# Minibinder mutations against a DjlA N-terminal domain-containing protein

The target is a co-chaperone DjlA N-terminal domain-containing protein from Bacteroidales, and the sequence shown may be a single domain of it. The binding site combines a helical surface with the loop and strand at the target's C-terminal end.

Target sequence: MKSNIKNVAAFLAVAIWADGVYSEEENEMLTDIAEALGIDSATLIQQVQEAVNALEEKDGDAVQEYLIDKASAIEEDDTKKLLQCAIEIVMADNVVTVDEVQVLFDLADAMGGEVEHADVTLMLLDLVKYSPEIEVEF

Starting minibinder, 71 residues: SSPYGKLSKEEHLQFLDDLEAELIRELKRLEGELAREGDGDERERLRQMIKSTKSQIKLVHAIRFAVRAMN

Computed backbone of the complex, before any changes:
């Protein structure tokens, strides 16, 4: 992984913030994500918690600015992998919402366009294909 | 780079309509297979595929809503 761990953690924290719930499912997923990315899980979890805490203090405009700042700092080689991680985070509680989909599109846009909105659409549909327990909320 | 390139909002909405039509066709095919299948293990497999296909259709509707709401 080429990207700075603080920026990676901030990117993932936006996905957790969009989900609205930081639960045991997300902690377990962060451990798995850290292993897959080859980074220390305790460090990733701590950095994600700090980023989520910072996001909770922000209004919508400030969250959007934070999102753009942190996602644009992600190295191009890491973009698809991290977006896949974000999608898994928003689906961890087996519920996906329109607002979460919009955040995923915003993250893809901010990362410089290697992953397009249609790619996000297909990634979401692929995950649901293999996880029939996922519910969709408007 | 993406195999789909950058789609306009209208092109993305059309892409979603095409996906929905394909998923609806797949759902009908699976429902027909389930109606003819007598083996319990295969019936359960078909039920899970039907459930996930229905979830995919509902997700297409949610993504369409998200695409329409952007900008």
């Amino acid at each position: 992984m080429k990207s700075n761990i603080k920026n990676v953690a901030a990117f993932l924290a936006v996905a957790i913030w969009a989900d609205g719930v930081y639960s045991e499912e997300e902690n377990e997923m962060l451990t798995d994500i850290a292993e897959a990315l080859g980074i220390d899980s305790a460090t990733l979890i701590q950095q994600v918690q700090e980023a989520v805490n910072a996001l909770e203090e922000k209004d919508g405009d400030a969250v959007q600015e934070y999102l753009i700042d942190k996602a644009s700092a992600i190295e191009e080689d890491d973009t698809k992998k991290l977006l896949q991680c974000a999608i898994e985070i928003v689906m961890a509680d087996n519920v996906v919402t329109v607002d979460e989909v919009q955040v995923l599109f915003d993250l893809a846009d901010a990362m410089g366009g290697e992953v397009e909105h249609a790619d996000v659409t297909l990634m979401l549909l692929d995950l649901v294909k293999y996880s029939p327990e996922i519910e969709v909320e408007f | 780079s993406s195999p789909y390139g950058k789609l306009s909002k209208e092109e993305h909405l059309q892409f979603l309509d095409d996906l929905e039509a394909e998923l609806i066709r797949e759902l009908k095919r699976l429902e027909g297979e389930l109606a003819r299948e007598g083996d319990g293990d295969e019936r359960e497999r078909l039920r899970q595929m039907i459930k996930s296909t229905k979830s995919q259709i509902k997700l297409v509707h949610a993504i369409r809503f998200a695409v329409r709401a952007m900008n």

Binder helix 2 lies along target V98, V101, F105 and L125 and reaches the stretch from P132 to F138. Helix 1 and the loop before it face the target around E116, A118 and L122. All structures and binding effects here are computational predictions, with no experimental measurement behind them. Each candidate is made from, and compared with, the current lead, initially the starting design.

## F15Y

With F15Y, the candidate ranks about level with the starting design. In helix 1, phenylalanine rests against target A118 and L122, whereas the more polar tyrosine only grazes T121 and L122. Binder Q56 also loses its hydrogen bond to the target L125 backbone, at no evident cost. F15 stays.

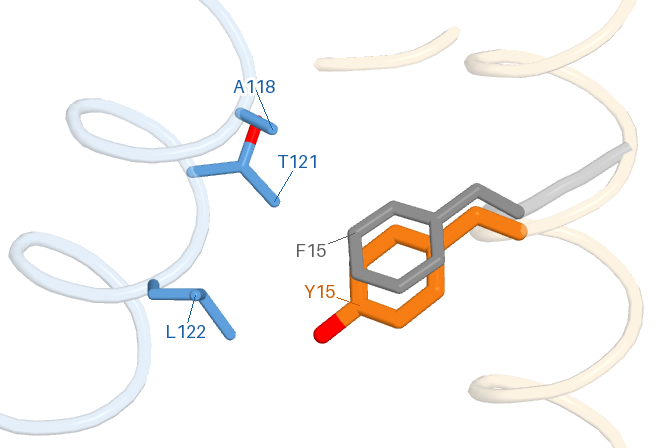
F15Y beside target A118, T121 and L122, with the old side chain gray, the new one orange and target residues blue. Only one of the repeated predictions is pictured each time, with dashes for its possible hydrogen bonds; the text follows the consensus of the predictions, so the two can differ.

## K58R and F65A

Pairing K58R with F65A in helix 2 leaves predicted binding essentially unchanged. Arginine still touches target V136 but lacks lysine's hydrogen bond to its backbone. Alanine still reaches target V98, which suggests that the ring is dispensable in this setting. Neither mutation is kept.

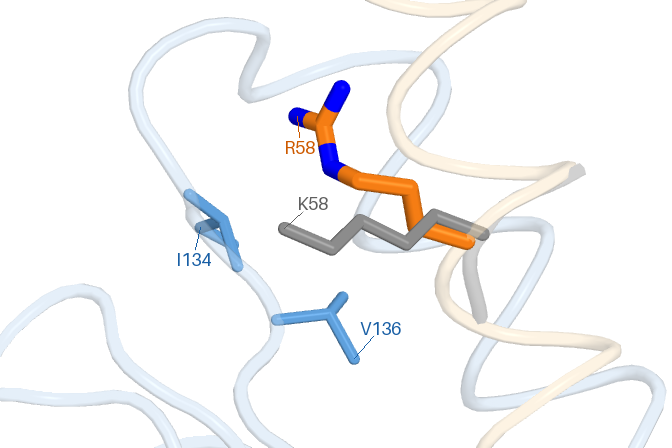
K58R near target I134 and V136.

## I63Y

I63Y is predicted to bind far worse. The helix 2 isoleucine nestles among target V101, F105, T121 and L124, while the tyrosine variant cannot be placed reliably on the target. A large ring with a polar tip probably does not fit this mostly hydrophobic pocket. I63 remains.

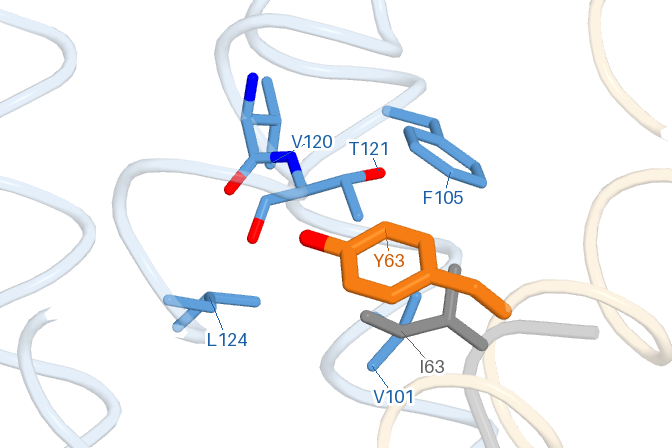
I63Y among target V101, F105, T121 and L124.

## S2Y

The S2Y candidate is neither superior nor inferior by the score. In the binder's N-terminal loop, serine touches target E116 and hydrogen-bonds to D119; tyrosine finds no lasting partner. A new hydrogen bond from the binder L7 backbone to target E116 may compensate. The current lead is unchanged.

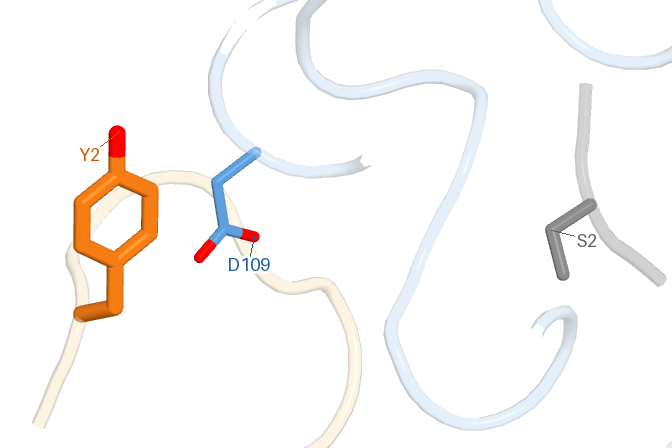
S2Y and target D109, with the old binder superimposed on the new pose.

## L59I

L59I makes little difference to the ranking. Both isomers contact target L125 and V128 from helix 2, but isoleucine trades L124 and V136 for V96 and I134. Binder K51 gains a salt bridge to target E133, while binder S52 and Q56 lose some packing. This hydrophobic patch seems to accept either shape, and L59 stays.

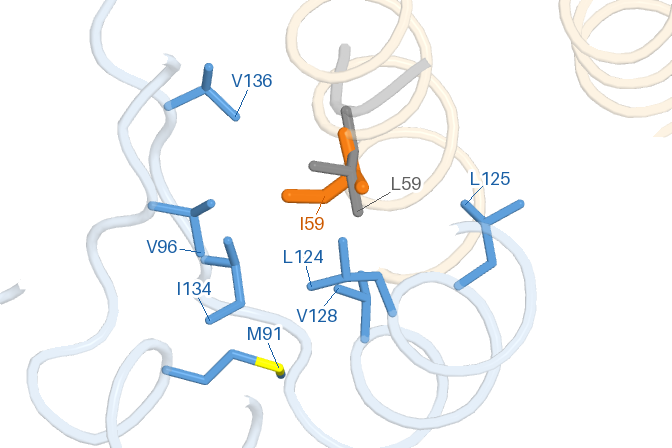
L59I among target V96, L124, L125, V128, I134 and V136.

## K51L and A66L

The candidate carrying K51L and A66L, both in helix 2, is expected to be a stronger binder. A66 touches target V101 and F105, and leucine extends that reach to V98 and Q102. At position 51, lysine only brushes target P132 and E133, and leucine makes no consistent contact. Fuller hydrophobic coverage at 66 is a plausible cause, although the mutations are not tested separately. This candidate becomes the current lead.

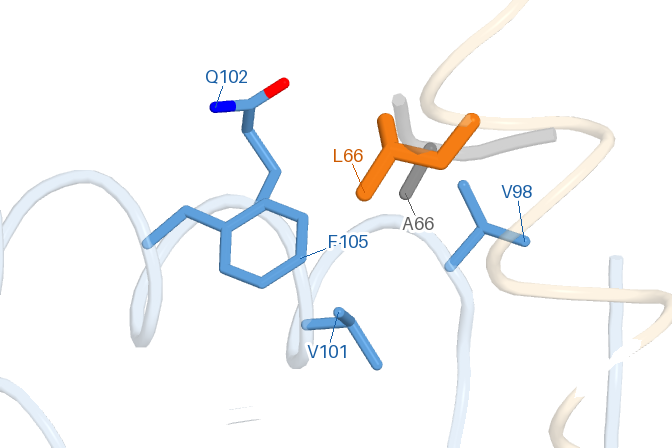
A66L against target V98, V101, Q102 and F105.

## K6R and F65I

Together, K6R and F65I rank worse than the current lead. Either basic side chain at loop position 6 lies against target E116. In helix 2, F65 touches target V98 and F138, but isolutamine-sized branching at this position, supplied by isoleucine, holds neither. Losing the ring may outweigh the contacts gained elsewhere, but alanine is tolerated here in an earlier background, and K6R could contribute. Both are dropped.

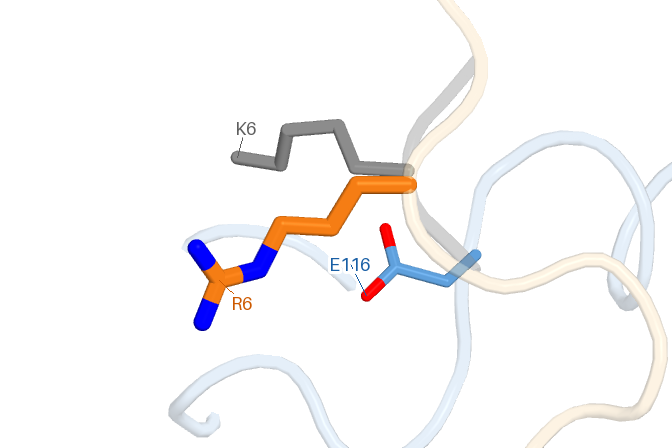
K6R next to target E116.

## S52Y and I63Y

By the model, S52Y with I63Y is far less likely to bind. In the current lead's helix 2, S52 hydrogen-bonds to the target K129 backbone and I63 touches target T121. The double mutant yields no dependable bound structure. I63Y alone has a similar effect, so little can be concluded about S52Y. Neither is retained.

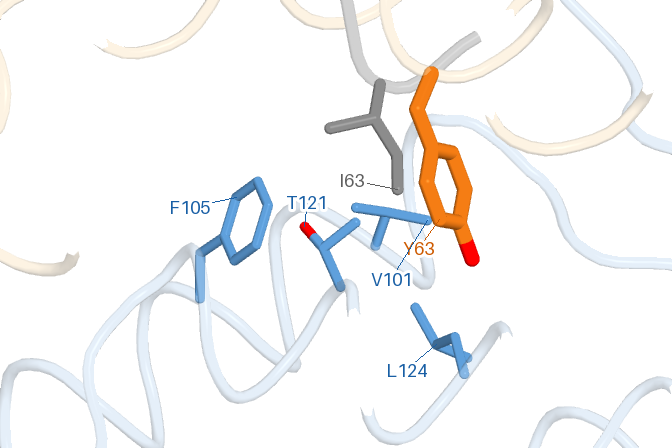
I63Y with target V101, F105, T121 and L124.

## L51K and A62V

L51K combined with A62V is superior by the score. In helix 2, A62 meets only target F138, whereas valine spans the hydrophobic V98, V136 and F138. The restored K51 hydrogen-bonds to the target P132 backbone, and binder K58 and L59 both gain interactions with target V136.

Either mutation may contribute, and both carry forward. The current lead now differs from the start only by A62V and A66L, so its advantage does not require leucine at 51.

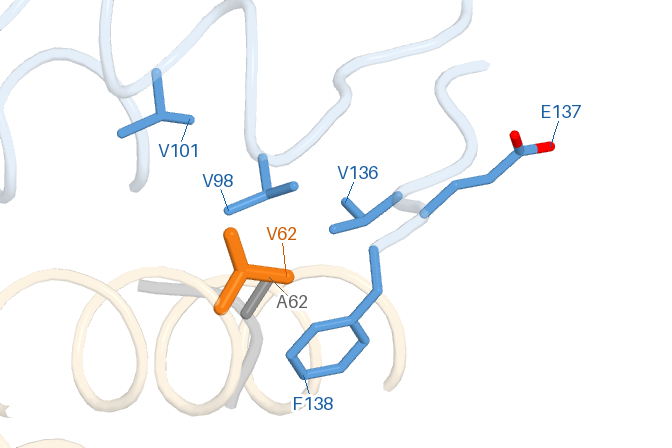
A62V facing target V98, V101, V136 and F138.

## K58L and I63V

Predicted binding holds about steady with K58L and I63V. Leucine at 58 gives up the hydrogen bond to the target V136 backbone but adds contact with F138. Valine at 63 touches target F105 and T121 just as isoleucine does, suggesting that the pocket tolerates a smaller aliphatic group. The pair is not adopted.

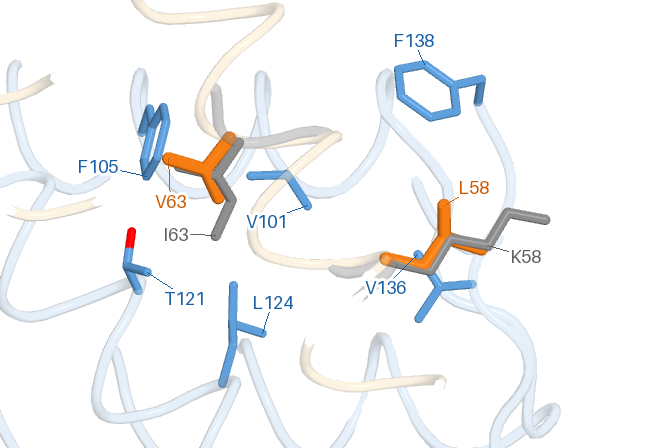
I63V and K58L with target F105, T121, V136 and F138.

## V62I

V62I is expected to give a weaker binder. Isoleucine keeps valine's partners and adds target E137, but binder K58 loses its hydrogen bond to the target V136 backbone. The extra methyl group may sit awkwardly against this strand. V62 stays.

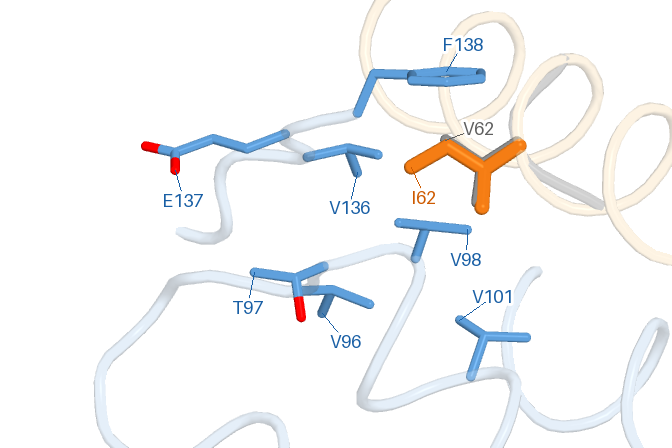
V62I near target V98, V136, E137 and F138.

## S52A

The S52A candidate is about as likely to bind as the current lead, by the model. Alanine preserves packing against target K129 and P132 but has no hydroxyl to bond with the K129 backbone. Binder K51 also loses its hydrogen bond to target P132. Neither bond appears essential, though the mutation is not kept.

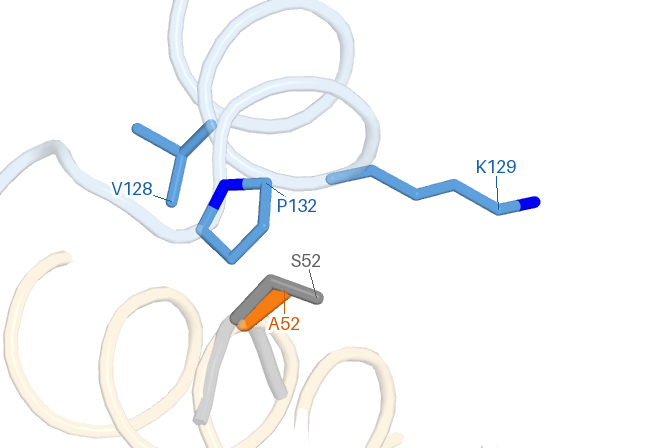
S52A beside target V128, K129 and P132.

## S55A and V62I

S55A plus V62I is inferior by the score. In helix 2, alanine removes the S55 hydrogen bond to the target I134 backbone and makes only glancing contact. Isoleucine adds target V101 to valine's partners, and binder S52 loses its bond to target K129. Because V62I also ranks worse alone, the effect of S55A is uncertain. Both are discarded.

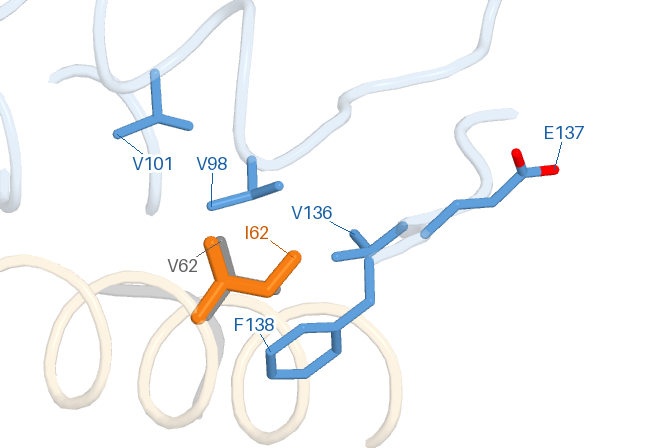
V62I with target V98, V101, V136 and F138.

## V62L

V62L ranks on a par with the current lead. Leucine retains target V98 and F138 and exchanges V136 for T97 and V101. Since leucine and isoleucine are the same size, their different outcomes suggest that branching matters here. Valine is retained.

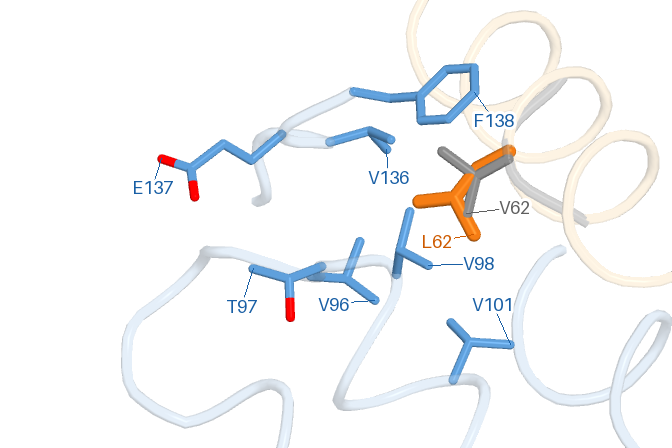
V62L among target T97, V98, V101, V136 and F138.

## F15L

The F15L candidate is predicted to bind better. Phenylalanine contacts target A118, T121 and L122, while leucine merely skims A118. Nearby, however, binder H12 gains packing against target A118 and a hydrogen bond to T121, and farther away binder K51 forms a salt bridge with target E135. The smaller side chain may let helix 1 settle more favorably. F15L joins the current lead.

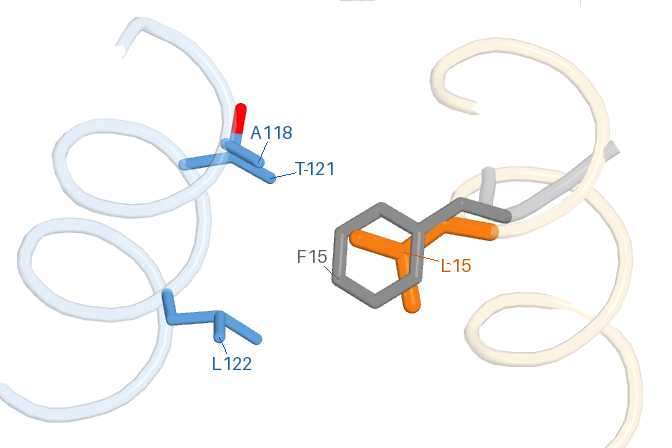
F15L beside target A118, T121 and L122.

## M70E

M70E has no appreciable effect on predicted binding. In the binder's C-terminal loop, methionine lies against target F105 and H117; glutamate instead hydrogen-bonds to H117. The polar interaction may offset the lost packing. M70 stays.

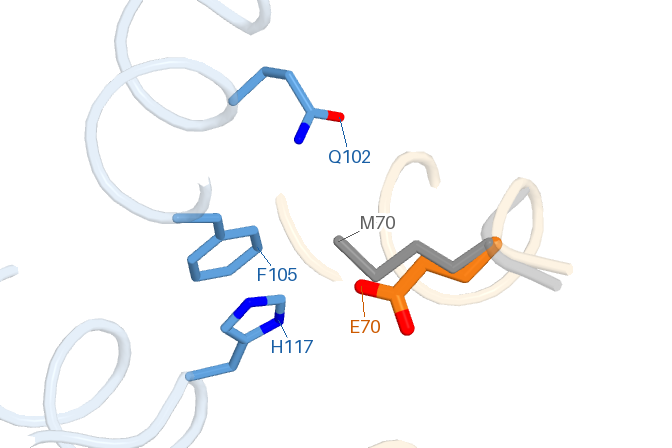
M70E near target Q102, F105 and H117.

## Final design: F15L, A62V and A66L

The best design overall carries F15L, A62V and A66L. It ranks far better than the start, and its interface is predicted with confidence.

Final sequence: SSPYGKLSKEEHLQLLDDLEAELIRELKRLEGELAREGDGDERERLRQMIKSTKSQIKLVHVIRFLVRAMN

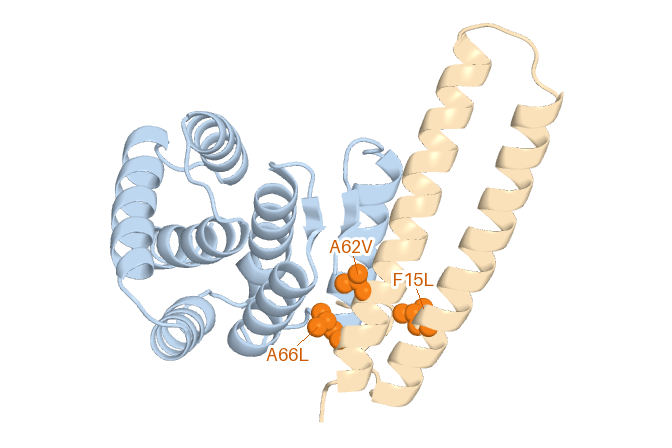
The whole final complex, with the target pale blue, the binder pale orange and side chains that differ from the start as orange spheres.

## What the predictions favor

The predictions favor a hydrophobic face on binder helix 2. Binder L59 and V60 cover the area around target L125, and position 63 suits isoleucine or valine against target F105 and T121. Valine at 62 and leucine at 66 together outrank the alanines, covering target V98, V101, F105, V136 and F138. Isoleucine at 59 and leucine at 62 are tolerated.

Polar binder residues K51, S52, S55, Q56 and K58 hydrogen-bond to the target backbone between L125 and V136, although several of these bonds can be lost without a predicted penalty. On helix 1, leucine is preferred to an aromatic ring at 15, alongside H12 bonding to target T121.

The clearest thing to avoid, by these predictions, is tyrosine at binder position 63. Isoleucine at 62 is also disfavored, as is the combination of K6R and F65I.